# Nanobody variants against a Paracoccus DUF2846 domain-containing protein

Target, a DUF2846 domain-containing protein from Paracoccus: MNFWLRVICLLLMPLAAWAEDRPRAGILWNRSGLPATFPLQVKTLPGKDYVVFLVDPDTDDPAIAGYIRGGTFFRLLVPPGNYLLRFAYGTDWRGQDDLFGPDTGWTQIDKPLDFRVIGTSRRSGYLVTLIEENGSMKIVEAAPQDWCQSLRRSSQIREYPKDLPGTTDRDAPKLRYLDQQVQIYDRLCA

Starting nanobody, numbered sequentially along its chain: QVQLQESGGGLVQAGGSLRLSCAASGSISSIDPMGWYRQAPGKLRELVAAILIYGYTKYADSVKGRFTISRDNAKNTVYLQMNSLKAEDTAVYYCNALIYLFDGGDEYWGQGTQVTVSS

All structures and changes in binding described here were predicted by computation, and none was measured.

## Design 1: D32T

Predicted affinity fell sharply with D32T in CDR1. In the starting nanobody, the first reference, Asp32 lay against target Lys43 and formed a salt bridge with it. Neutral threonine could not supply that charge pairing, a plausible cause, although the variant could not be placed reliably on the target.

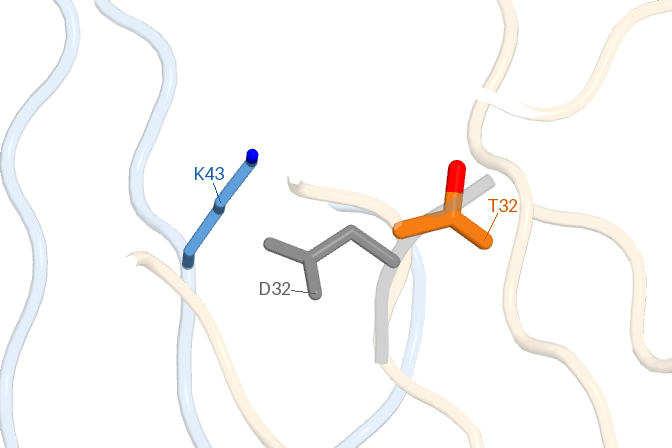
D32T laid onto the reference pose near target Lys43, with the old side chain gray, the new one orange and target residues blue. Only one of the repeated predictions is pictured each time, with dashes for its possible hydrogen bonds; the text counts only contacts that most of the models share.

## Design 2: D103E and G105Y

Together, D103E and G105Y in CDR3 were expected to reduce affinity greatly. Asp103 had only grazed target Arg75, and Gly105 target Phe73. The larger side chains may have lacked room, but no dependable pose emerged, and neither replacement could be singled out.

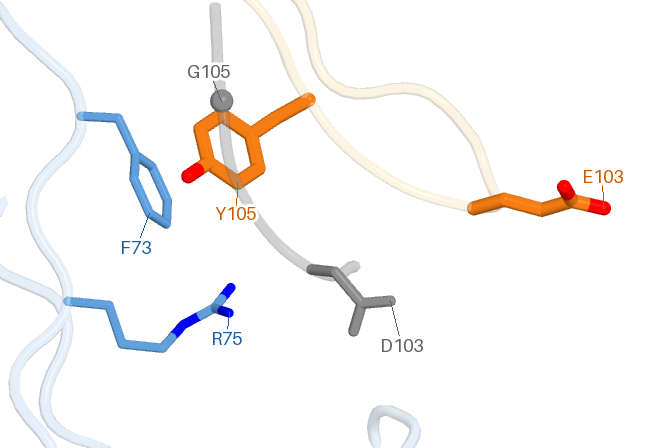
D103E and G105Y beside target Phe73 and Arg75.

## Design 3: D32N and F102S

Combining D32N with F102S left predicted binding much reduced and the pose uncertain. Asparagine removed the charge that had paired with target Lys43. Serine removed a CDR3 ring that had rested against target Trp147, Asp186, Arg187 and Leu188. Either loss could have contributed.

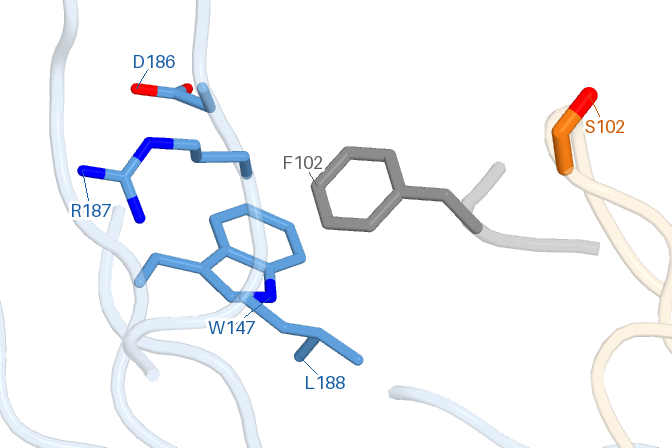
F102S laid onto the reference pose, with target Trp147, Asp186, Arg187 and Leu188.

## Design 4: P33I

With P33I in CDR1, predicted binding was essentially unchanged, and the reference stood. Like proline, isoleucine only brushed target Thr44, Leu45 and Gly71. Elsewhere, gains and losses may have cancelled. Binder Tyr100 gained a hydrogen bond to the backbone of target Thr72, while binder Tyr54 lost its hydrogen bond and packing with target Glu141. Binder Asp32 also lost packing against target Lys43, and binder Lys58 approached the like charge of target Lys48.

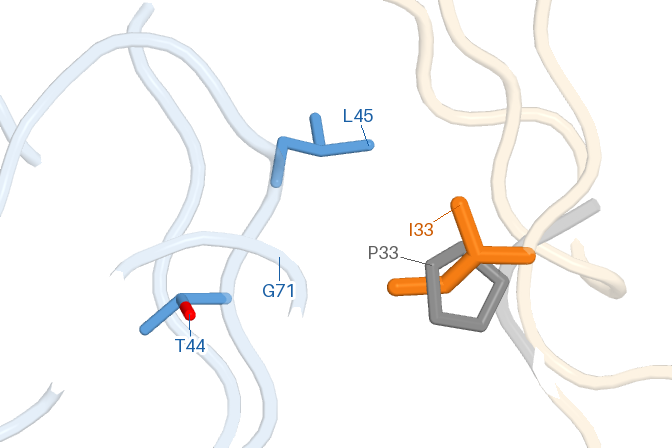
P33I near target Thr44, Leu45 and Gly71.

## Design 5: P33I and L98V

Pairing P33I with L98V in CDR3 improved predicted binding, and this design became the reference. Leu98 had pressed against target Thr72 and Phe73, whereas the shorter valine only skimmed target Gly71 and Phe73. Ile33 now settled onto Gly71, and binder Tyr100 added packing against Thr72. The other shifts seen with P33I recurred.

Since P33I alone had been neutral, L98V made the difference in that background, perhaps by letting its neighbours sit closer to the target loop. It was not tested by itself.

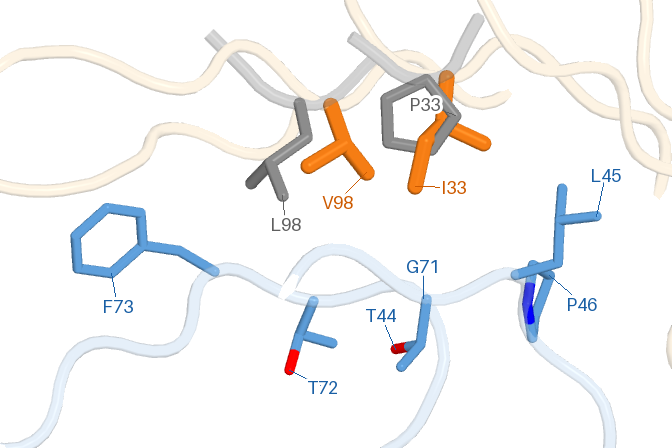
P33I and L98V with target Thr44 to Pro46 and Gly71 to Phe73.

## Design 6: Y54D

Predicted affinity rose with Y54D in CDR2, which was carried forward. Tyr54 had retained only marginal contact with target Glu141. Aspartate formed a salt bridge with target Lys43, while binder Asp32 lost its own, and binder Lys58 gained packing against target Glu132. The new arrangement apparently outweighed the cost of a negative charge near Glu141.

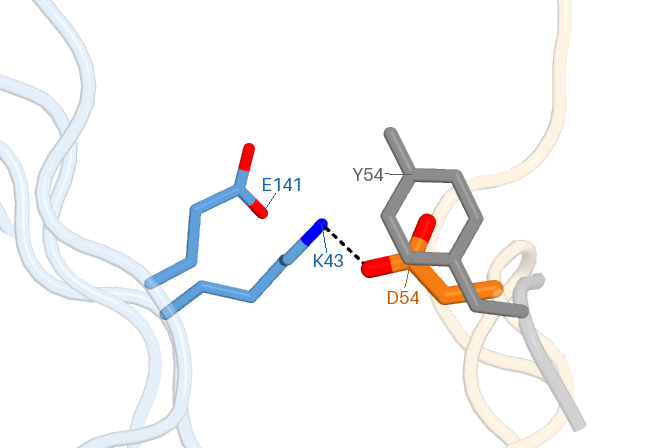
Y54D with target Lys43 and Glu141.

## Design 7: F102N

The replacement F102N was expected to hurt binding severely. The backbone hydrogen bond to target Arg75 survived, but asparagine packed only against target Leu188, giving up the ring's contacts with Trp147, Asp186 and Arg187. A small polar amide was probably a poor substitute for a broad aromatic face on these strands.

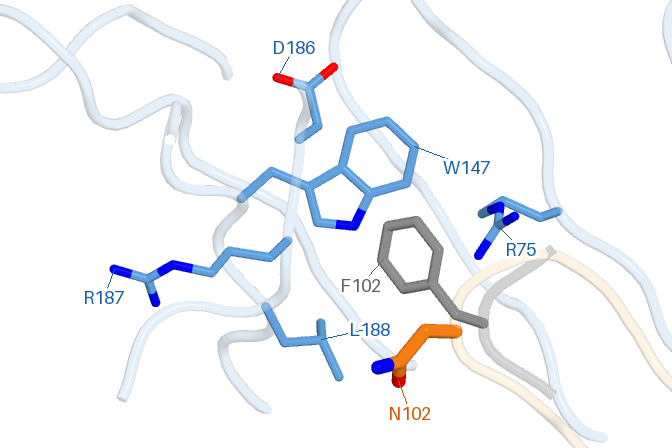
F102N among target Arg75, Trp147 and Asp186 to Leu188.

## Design 8: L52F

L52F in CDR2 brought a large fall in predicted affinity. Leucine had fitted against target Lys43 and Leu45, but phenylalanine found no stable contact, and the nanobody shifted. Binder Asp54 lost its salt bridge, and binder Tyr56 and Lys58 lost packing against target Val140 and Glu132, respectively. The ring was probably too bulky for the site.

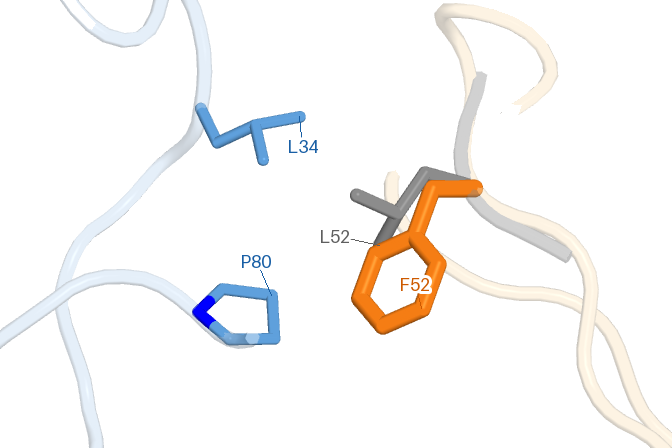
L52F with the old binder laid onto the new pose, showing target Leu34 and Pro80.

## Design 9: L52N

At the same position, L52N was expected to enhance affinity, and it entered the reference. Asparagine gave up leucine's packing and scarcely reached target Leu45. The salt bridge with target Lys43 passed from binder Asp54 back to Asp32, and binder Lys58 lost packing against target Glu132. A compact polar residue may have suited these charged surroundings, though the contacts did not clearly explain the gain.

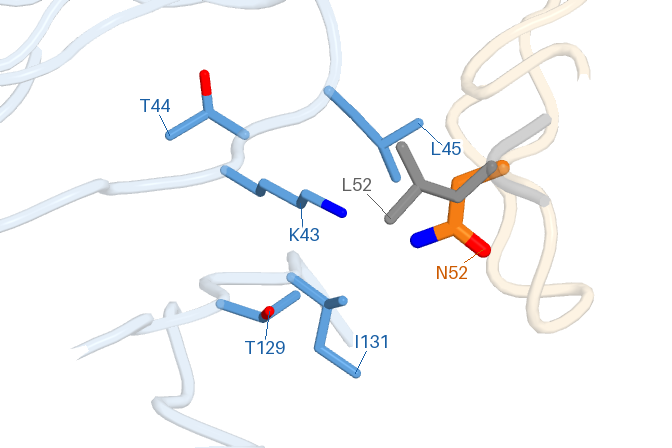
L52N near target Lys43, Thr44, Leu45, Thr129 and Ile131.

## Design 10: Y56V and D103Y

When Y56V in CDR2 accompanied D103Y, predicted binding was greatly reduced. Tyr56 had covered target Ile131 and Val140, whereas valine met Ile131 and Leu45. Asp103, which by now formed a salt bridge with target Arg75, gave way to a tyrosine hydrogen-bonded to the backbone of target Asp186. Losing the charge pair may have been costly, but the two effects were not separated.

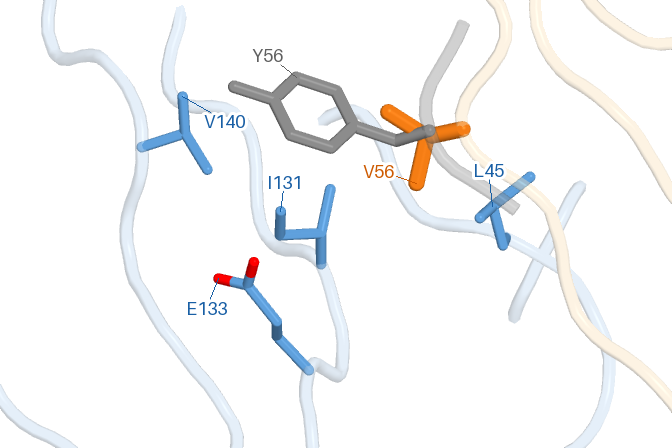
Y56V with target Leu45, Ile131, Glu133 and Val140.

## Design 11: Y100T

Y100T in CDR3 lowered predicted affinity. Tyrosine had lain against target Lys43, Thr72 and Phe73 and hydrogen-bonded to the Thr72 backbone. Threonine kept only the Phe73 contact, presumably being too short to span the rest. The salt bridge between binder Asp103 and target Arg75 also disappeared.

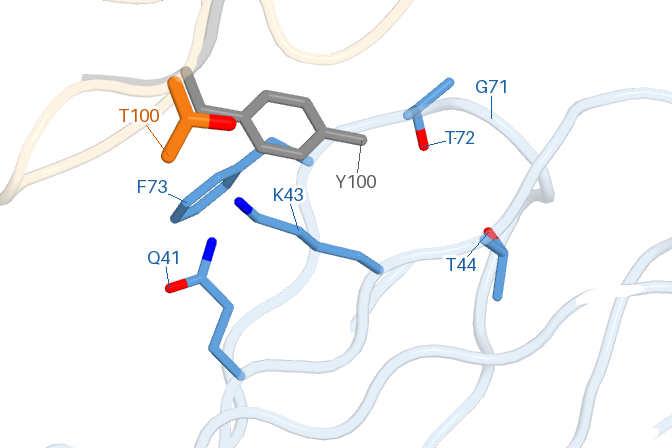
Y100T with target Gln41, Lys43, Thr44 and Gly71 to Phe73.

## Design 12: T57I

Predicted binding stayed about the same with T57I in CDR2, which was not retained. Both side chains made only glancing contact with target Leu45 and Glu132, so the added hydrophobic surface probably had little to bury itself against.

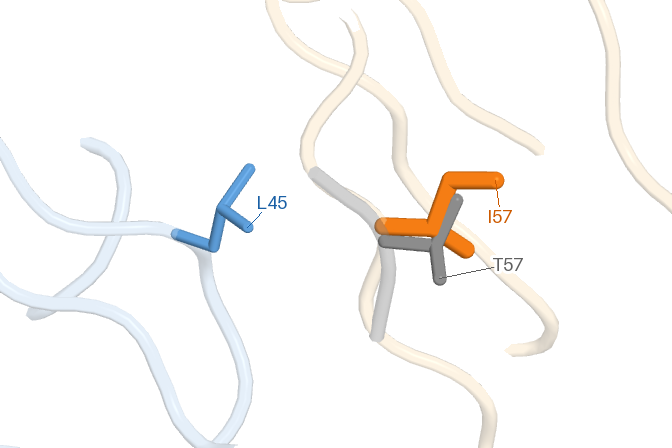
T57I beside target Leu45.

## Design 13: F102S

On its own, F102S was expected to reduce affinity. Serine preserved the backbone hydrogen bond to target Arg75 but none of the packing against target Trp147, Asp186, Arg187 and Leu188. As with asparagine, this suggested that the backbone bond could not make up for the missing ring.

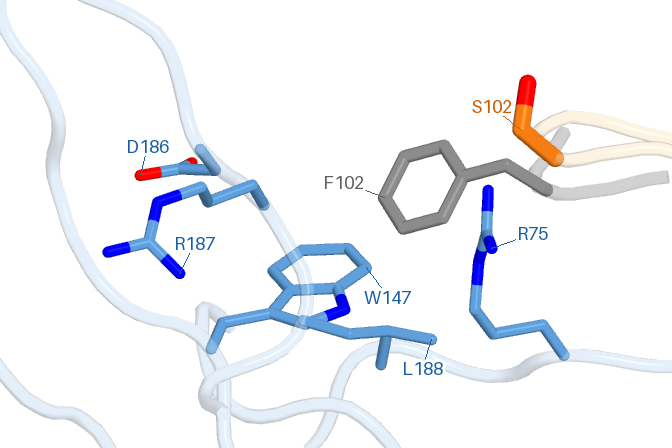
F102S among target Arg75, Trp147 and Asp186 to Leu188.

## Design 14: T57R

T57R was expected neither to help nor to hurt appreciably, and threonine stayed. Arginine, like threonine, remained at the fringe of target Leu45 and Glu132. It formed no salt bridge with the glutamate, suggesting that merely placing an opposite charge nearby was not enough.

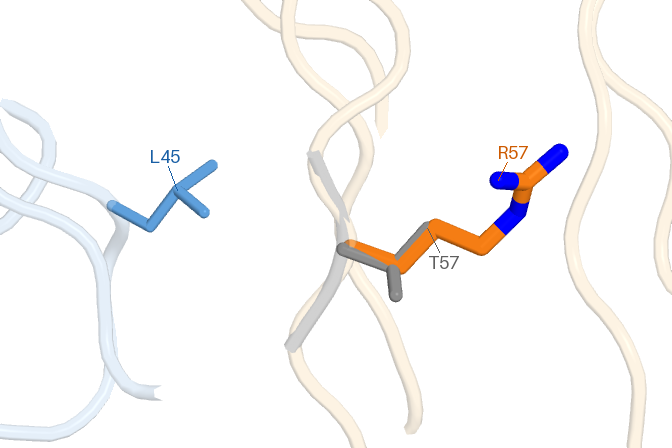
T57R beside target Leu45.

## Design 15: F102Q

Predicted affinity fell with F102Q. Although longer than serine, glutamine likewise kept only the backbone hydrogen bond to target Arg75. All three polar replacements thus lost packing on the target patch around Trp147, consistent with a preference for a large nonpolar side chain.

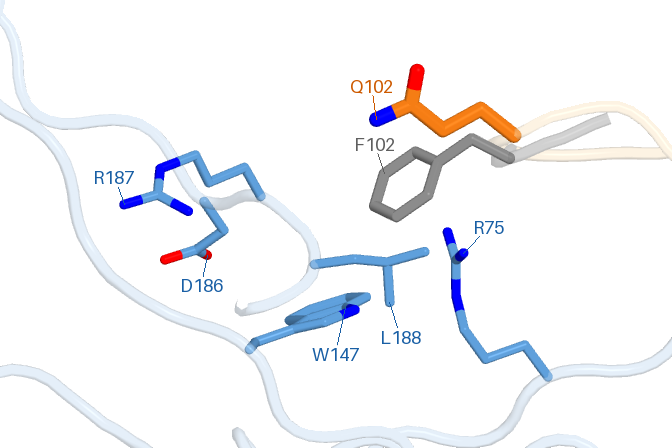
F102Q among target Arg75, Trp147 and Asp186 to Leu188.

## Design 16: I33V

I33V in CDR1 was expected to hurt binding. Isoleucine had rested on target Gly71, whereas valine only grazed target Thr44, Leu45 and Pro46. Glycine offers no side chain to meet a partner halfway, so isoleucine's extra carbon may have provided the necessary reach.

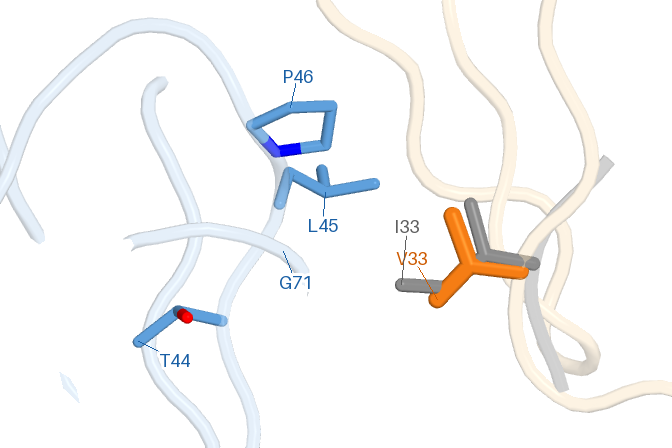
I33V near target Thr44, Leu45, Pro46 and Gly71.

## Design 17: Y56D

Y56D left predicted binding about level and was not adopted. Aspartate kept tyrosine's contact with target Ile131 but lost that with Val140. The ring therefore seemed dispensable, which hinted that D103Y had been the costly part of design 10, although valine and aspartate need not behave alike.

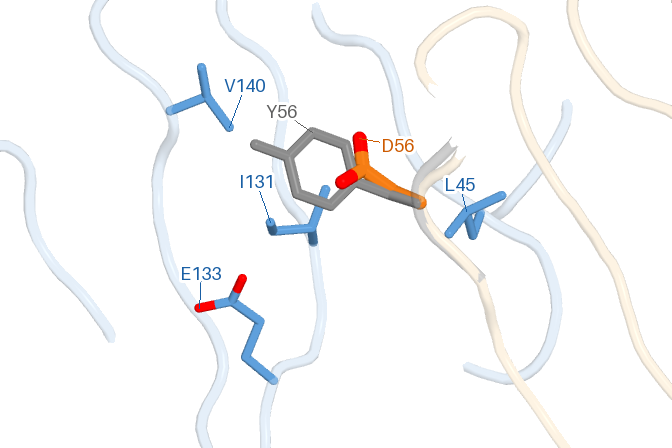
Y56D with target Leu45, Ile131, Glu133 and Val140.

## The final design: P33I, L52N, Y54D and L98V

Design 9 ranked highest in the series. With these four replacements, its predicted binding was much improved over the start, and its interface was modelled with confidence.

Final sequence: QVQLQESGGGLVQAGGSLRLSCAASGSISSIDIMGWYRQAPGKLRELVAAINIDGYTKYADSVKGRFTISRDNAKNTVYLQMNSLKAEDTAVYYCNAVIYLFDGGDEYWGQGTQVTVSS

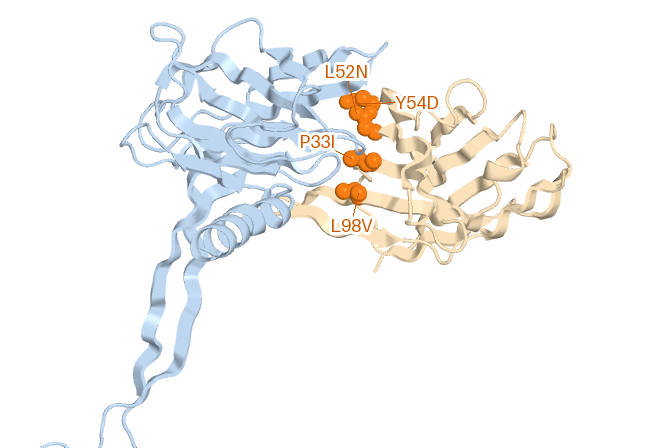
The final complex, with the target pale blue, the binder pale orange and side chains differing from the start as orange spheres.

## What the predictions favored

In CDR3, the predictions favored two aromatic anchors: Phe102 on the target strands bearing Trp147 and Asp186 to Leu188, and Tyr100 across target Lys43, Thr72 and Phe73. They also favored acidic partners for the target's basic residues, with binder Asp32 paired to Lys43 and, on less direct evidence, binder Asp103 to Arg75. Aspartate was preferred to tyrosine at binder position 54, even though its salt bridge did not persist.

Near target Gly71, the preferred fit combined the reach of binder Ile33 with the smaller Val98, and binder position 52 did best with compact, polar asparagine. Binder Leu47 and Ala50 lay against target Pro46, and binder Lys58 met target Leu45 and Glu132, but these positions were never varied. Binder position 57 tolerated isoleucine and arginine, and position 56 aspartate, without gain.

The changes to the binder that the predictions disfavored were a bulky ring at 52, smaller polar residues at 100 or 102, a shorter side chain at 33, and loss of the negative charge at 32 and possibly 103.